# Fitting a minibinder to a DUF2141 protein

How do you bind a surface that sets greasy side chains right beside charged ones? Covering the nonpolar parts pays, but any charge you cover loses its water and needs a partner in return. That is our problem with this DUF2141 domain-containing protein from Pseudomonas sp. TTU2014-080ASC.

Here is the target: MGRQSYAGDVLVTVEGIQATATLYGALVNSTSGDWAQPALQVSRNEGETLHFADVPAGEYAIQVFQDLNGNAELDQSRRGVPLEPVGFSGNPSLFNGKPSADKARFEHGSADTQVSIRLRQPKKRN

And here is our 66-residue starting minibinder: QSYEERLERIFKNFGNYRYAMEELKKIIKEARGSKKKREELREALRKKFKENPQARFLYLNVLLSQ

Predicted complex (target, then binder):
């Protein structure tokens, strides 16, 4: 009997944490190329890692954020409320804002998958 | 209806996620016109974020889709 099961875990290490706060991550199926779907799993942790258990083999994308103090301030001007630190699997460029889910795509087989995600502040375009 | 009630309805209809995003976008735009409404929305979102992590990602998806 091999050590392999029919579903492995996805283990996320989050880098670039600058303040103590809760991490949240959402795992989505990336085949649509679209974040506009409920997360298949959500994970939270007070540390630097996130864990998604028993993920079937497939293509996925992960978005993470750090909850510094609840919601973004809605009374900031039309330039927007400062967003909490965010990151996406594959660490795609955030130059043009949020990447589509296919830009964050990664492959997951039947064994555990390790994903490293760097938190960044979204940058407004000039 | 209060923002809390509208958000509750949105999150019960997560199967139609794009519709949920559009409805949340309307609420956010509506609240920008009034400090009192922004405070009401902030509190309602805070409650939903504690109850349901999916709500956080819906909000993030709306804000980052701009």
């Amino acid at each position: 009997m091999g050590r392999q099961s029919y579903a492995g875990d996805v283990l996320v290490t989050v880098e670039g944490i600058q303040a103590t706060a809760t991490l949240y991550g959402a795992l989505v199926n990336s085949t649509s190329g679209d974040w506009a779907q409920p997360a298949l799993q959500v994970s939270r942790n007070e540390g630097e890692t996130l864990h998604f258990a028993d993920v079937p083999a497939g293509e996925y994308a992960i978005q993470v954020f750090q909850d510094l103090n609840g919601n973004a301030e809605l009374d900031q001007s039309r330039r927007g409320v400062p967003l909490e630190p965010v990151g996406f699997s594959g660490n795609p460029s955030l130059f043009n804002g949020k990447p589509s889910a296919d830009k964050a795509r990664f492959e997951h087989g039947s064994a555990d998958t390790q994903v490293s995600i760097r938190l960044r502040q979204p940058k407004k375009r000039n | 209806q209060s923002y809390e009630e509208r958000l509750e309805r949105i999150f019960k209809n997560f199967g139609n996620y794009r519709y949920a995003m559009e409805e949340l976008k309307k609420i956010i735009k509506e609240a920008r016109g009034s400090k009192k409404k922004r405070e009401e929305l902030r509190e309602a979102l805070r409650k939903k974020f504690k109850e349901n992590p999916q709500a956080r990602f819906l909000y993030l998806n709306v804000l980052l889709s701009q």

The binder's helix 4 lies across target strands bearing Y24, A26, V42, Q63 and F65. Helix 2 meets the target loop from D34 to P38, and helix 3 reaches the target's N71 and L74. Nothing here is measured: every structure and every effect on binding is a prediction. A script picks the changes, and we compare each mutant with the baseline, the best design so far.

## The flanking helices and the central strands

We begin with G33→K on the binder, and predicted affinity about matches the baseline. The glycine sits in a loop with no lasting contact to the target, and the lysine finds none either. We keep the glycine.

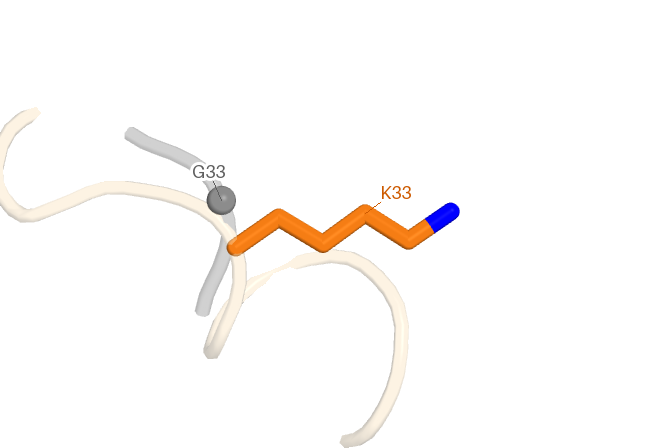
The binder's G33→K, with no target residue near enough to draw; in the close-ups, old side chains are gray, new ones orange and target residues blue. These views use one predicted model apiece and draw its polar contacts as dashes; the description keeps to bonds found in a majority of the models.

Carrying K37→A + P53→A + L60→F, the binder is predicted to bind better. Position 37, in helix 3, stays clear of the target. In helix 4, A53 rests on the target's V42 as the proline did, while F60 keeps the leucine's contacts with the target's F65 and V86 and adds Q63. The binder's R42 also gains a salt bridge to the target's D75. A broad ring may cover the strands better, though we cannot separate its effect from the others. This is our new baseline.

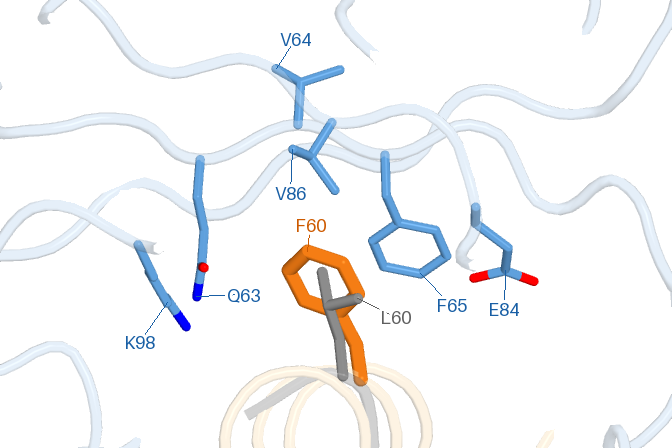
The binder's L60→F among the target's Q63, F65, E84, V86 and K98.

With R18→E + K50→L, computed affinity diminishes. The binder's R18, in helix 2, forms a salt bridge with the target's D34 and leans on A36. Glutamate does neither, plausibly because it brings a negative charge toward another. In helix 3, L50 loses the lysine's faint touch on the target's R44. The binder also shifts, so that F14 leaves the target's P38 and A53 meets its Y24. We keep neither change.

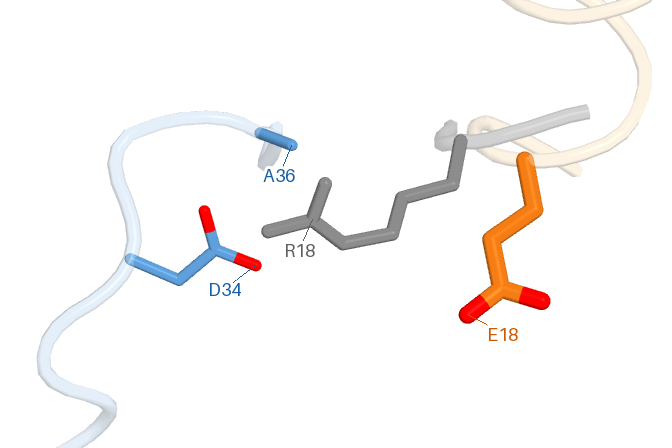
The binder's R18→E beside the target's D34 and A36.

In the calculation, M21→K + R38→E appears to compromise binding severely. In the baseline, the binder's M21 in helix 2 lies against the target's A36, and its R38 in helix 3 donates a hydrogen bond to the backbone of the target's L74. The mutant has no reliable placement, so we can only infer: lysine puts a charge at a nonpolar contact, and glutamate cannot donate that bond.

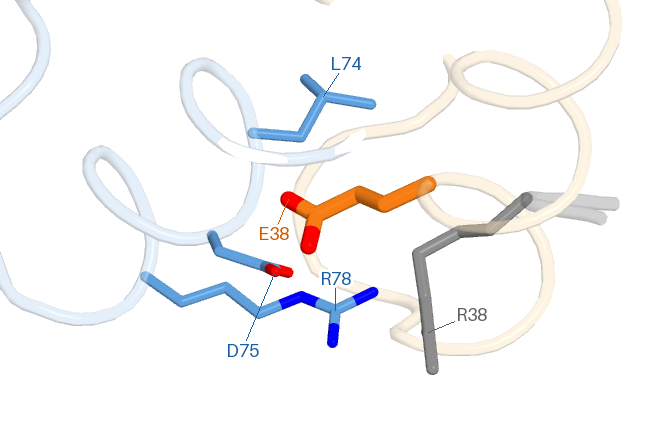
The binder's R38→E near the target's L74, D75 and R78.

Now R32→N alone, and predicted affinity decreases. This helix 2 arginine only grazes the target's R78, and asparagine makes no persistent contact. So small a difference at the interface does not explain the loss. The arginine stays.

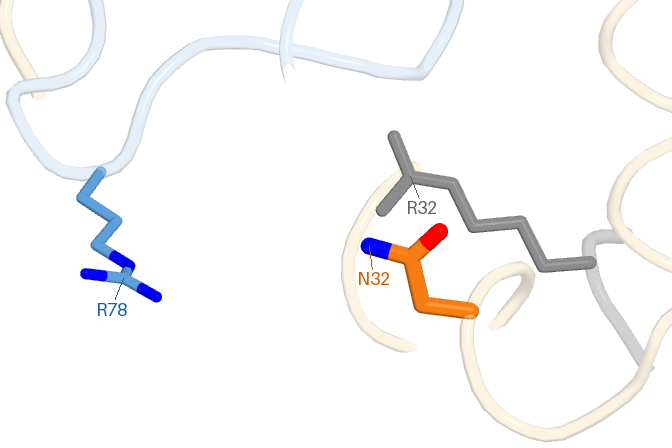
The binder's R32→N next to the target's R78.

## Helix 4 and its neighbours

Carrying A53→T + Y59→H + Q66→W, the binder is expected to bind far worse, and it cannot be placed with confidence. In the baseline, A53 sits against the target's V42, Y59 in helix 4 brushes the target's E73 and L74, and the terminal Q66 just reaches its R125. Branched threonine may fit poorly where alanine sits, but any of these changes could be responsible.

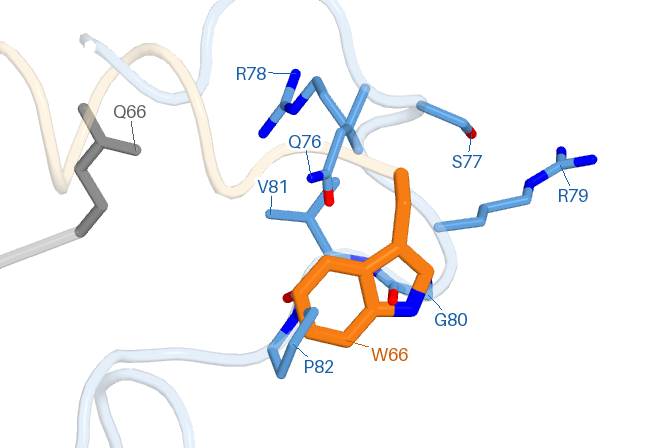
The binder's Q66→W, overlaid on the earlier design's pose, near target residues Q76 through P82.

For L45→H + F60→Q, modelled affinity drops sharply. The binder's L45, in helix 3, is in marginal contact with the target's L74, while F60 covers the target's Q63, F65 and V86. Both changes trade a hydrophobic side chain for a polar one, which could cost packing at the interface or within the binder. With no trustworthy pose, we cannot tell which.

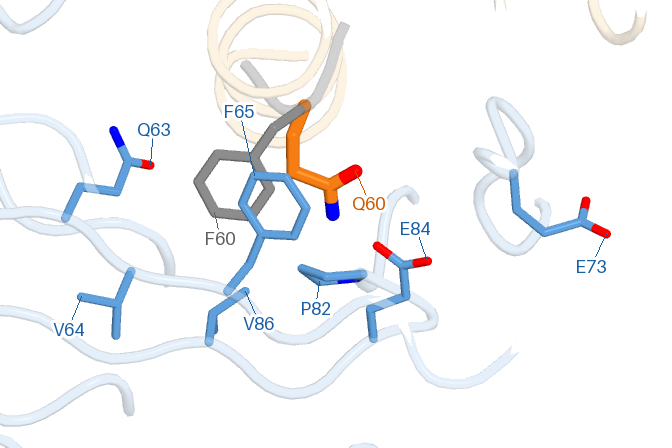
The binder's F60→Q facing the target's Q63, F65, E84 and V86.

By prediction, R32→N + R42→K + S65→T badly compromises binding, again leaving the pose uncertain. We know that R32→N scores a loss on its own. The binder's R42, in helix 3, forms the salt bridge to the target's D75, and lysine keeps the charge but has less reach and fewer hydrogen-bond donors. The binder's S65, in helix 4, has no regular partner on the target. The further loss may come from the lysine, but that is untested.

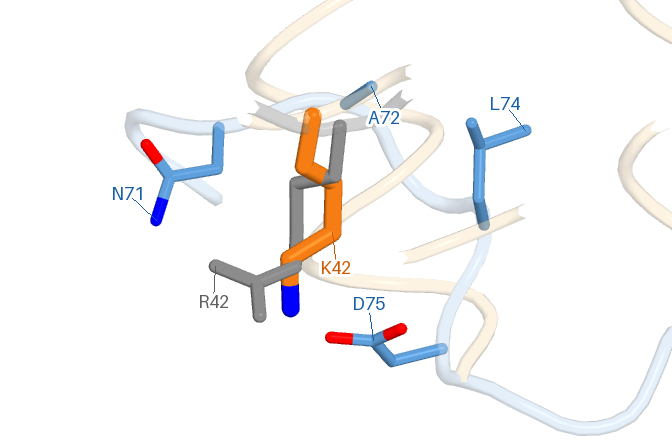
The binder's R42→K, overlaid on the earlier design's pose, with the target's N71, A72, L74 and D75.

## The target's P38 loop and the strand surface

We make F14→M, and predicted affinity increases. The phenylalanine, in a binder loop, presses on the target's P38, whereas methionine hardly reaches it. Elsewhere, the binder's N61 gains a hydrogen bond to the backbone of the target's W35. The binder may settle a little differently, but the local contact does not account for the gain. M14 joins the baseline.

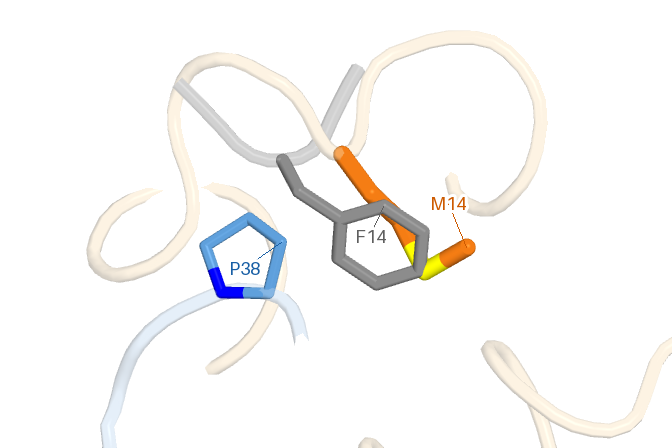
The binder's F14→M beside the target's P38.

Carrying K48→S + F57→V, the binder is modelled to bind better. Position 48, in helix 3, is away from the target before and after. In helix 4, F57 spreads across the target's Y24, G25, A26, V42, Q63 and F65, and valine keeps just A26, V42 and F65. Meanwhile, the backbone of the binder's F49 gains a hydrogen bond to the target's R44, and the binder's R56 settles against the target's D67. Perhaps the smaller side chain lets its neighbours sit closer, although S48 may contribute. We carry both forward.

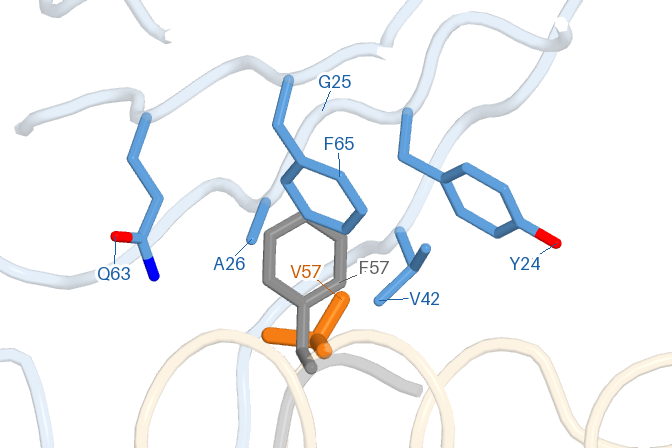
The binder's F57→V over the target's Y24, G25, A26, V42, Q63 and F65.

With A53→S + F60→Y, computed affinity diminishes. Serine still touches the target's V42. Tyrosine keeps the target's F65 but trades Q63 and V86 for E84. The binder's R56 gains a hydrogen bond to the target's Y24 and loses its salt bridge to E84, and the backbone of the binder's F49 and K50 lets go of the target's R44. Each change adds only a hydroxyl, apparently enough to disturb the surrounding polar contacts. The baseline stands.

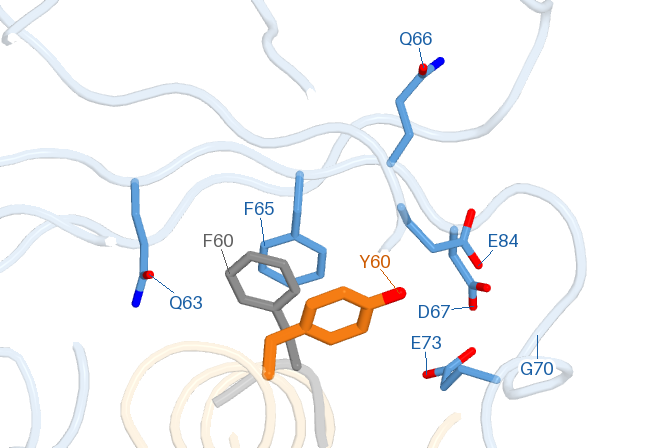
The binder's F60→Y with the target's Q63, F65, D67, E73 and E84.

In the model, R56→L + Q66→D appears to compromise binding heavily. Look at what R56 does from helix 4: it lies along the target's Y24 and F65 and forms salt bridges with D67 and E84. Leucine keeps the aromatic contacts but has nothing to offer the acids. The binder shifts, and the backbone bonds to the target's R44 go too. Binder position 66 has no stable contact either way, so the lost arginine is the likelier cause.

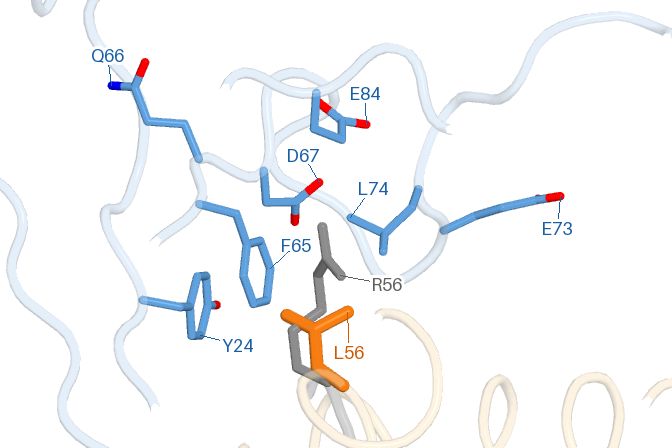
The binder's R56→L among the target's Y24, F65, D67 and E84.

Next is V57→A + Q66→M, and predicted affinity decreases greatly, with no dependable pose. The binder's V57 fills the space over the target's A26, V42 and F65, while its Q66 makes no sustained contact. Alanine may simply be too small to fill a space where both valine and phenylalanine are accommodated, though we have not tested it alone.

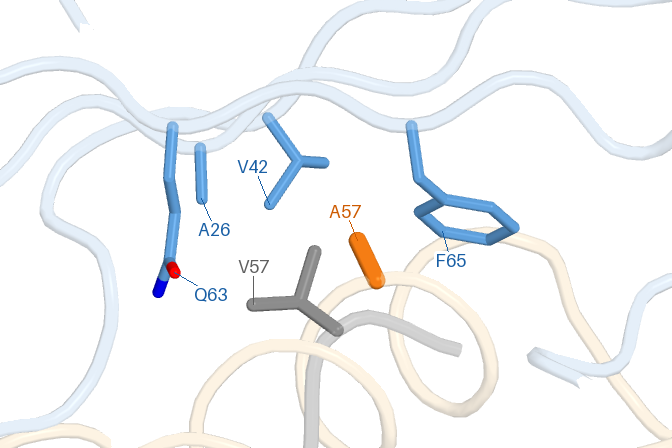
The binder's V57→A above the target's A26, V42, Q63 and F65.

## Around the target's P38 and F65

Carrying M14→F, the binder is predicted to bind about like the baseline. The ring regains its contact with the target's P38, and the binder's Q54 picks up packing against the target's A39. Notice that this reverses an earlier gain at no clear cost, so methionine's advantage is doubtful or depends on the rest of the sequence. We stay with M14.

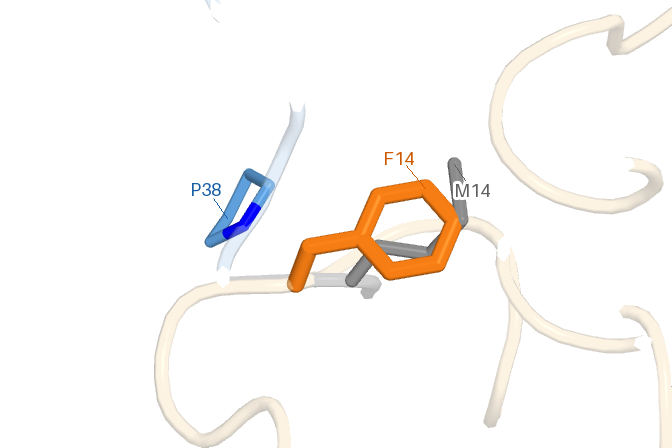
The binder's M14→F beside the target's P38.

For M14→Q + Y17→L + F60→I, modelled affinity falls steeply and no convincing pose emerges. The binder's M14 only skims the target's P38, but Y17, in helix 2, lies along A36, Q37 and P38 of that loop, and F60 covers the target's Q63, F65 and V86. Replacing these flat rings with branched aliphatic side chains plausibly weakens both patches at once.

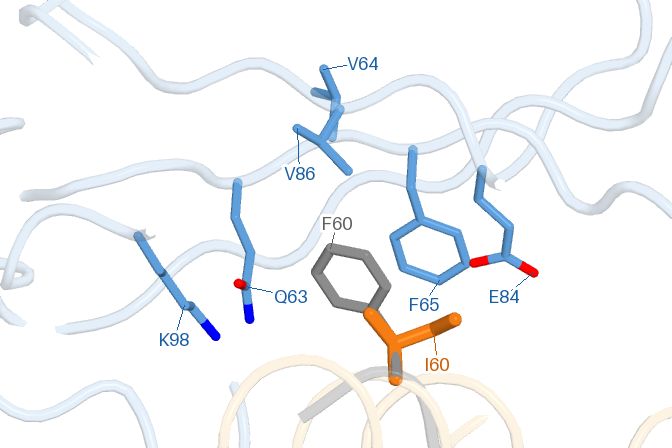
The binder's F60→I, overlaid on the earlier design's pose, with the target's Q63, F65, E84, V86 and K98.

According to the prediction, F60→H + L64→M appears to boost binding. Histidine keeps a ring against the target's F65, gives up Q63 and V86, and forms a hydrogen bond to E84. Further along helix 4, L64 rests on the target's K98, whereas methionine only lightly touches K98 and V86. The binder's R42 takes over from its I28 against the target's L74, and its N61 loses a hydrogen bond to the target's K98. A compact ring that can also pair with an acid seems to suit this spot, though M64 may share the credit. We keep both.

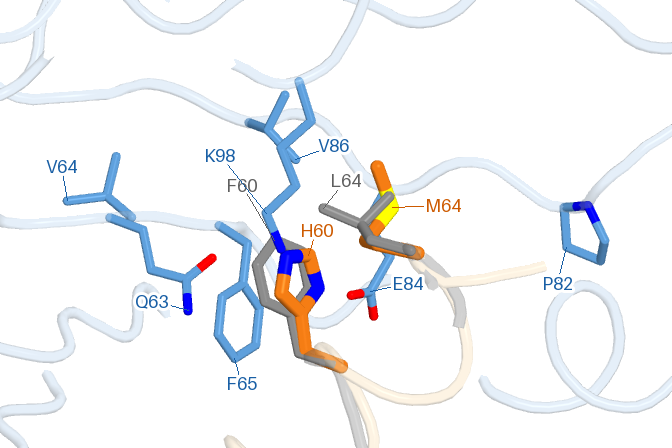
The binder's F60→H + L64→M with the target's Q63, F65, E84, V86 and K98.

## What this target wants

That mutant is our best design. It carries F14→M + K37→A + K48→S + P53→A + F57→V + L60→H + L64→M relative to the start, and it is predicted to bind far better, with a confidently modelled interface.

Its sequence is: QSYEERLERIFKNMGNYRYAMEELKKIIKEARGSKKAREELREALRKSFKENAQARVLYHNVLMSQ

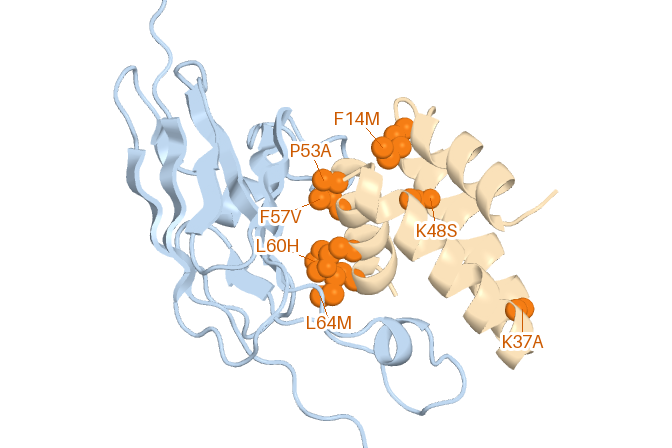
The final complex, with the target pale blue, the binder pale orange and side chains that differ from the start as orange spheres.

The predictions favor a binder anchored by helix 4, bearing in mind that most changes come in groups. They favor a small A53 against the target's V42, a medium nonpolar V57 over its A26, V42 and F65, and an R56 that both covers its aromatics and pairs with its D67 and E84. At binder position 60, they favor a ring against the target's F65, either phenylalanine or a histidine bonded to E84. The binder's Q54 and N61 add hydrogen bonds to the target's backbone, and the backbone of its F49 and K50 holds the target's R44.

On the flanks, the predictions favor keeping the binder's Y17 and M21 on the target's A36 loop, R18 opposite the target's D34, and the arginines at binder positions 32, 38 and 42. They weigh against mutants that reverse or remove the charges facing the target's acids, shrink position 57 to alanine, add a hydroxyl at 53, or put glutamine, isoleucine or tyrosine at 60.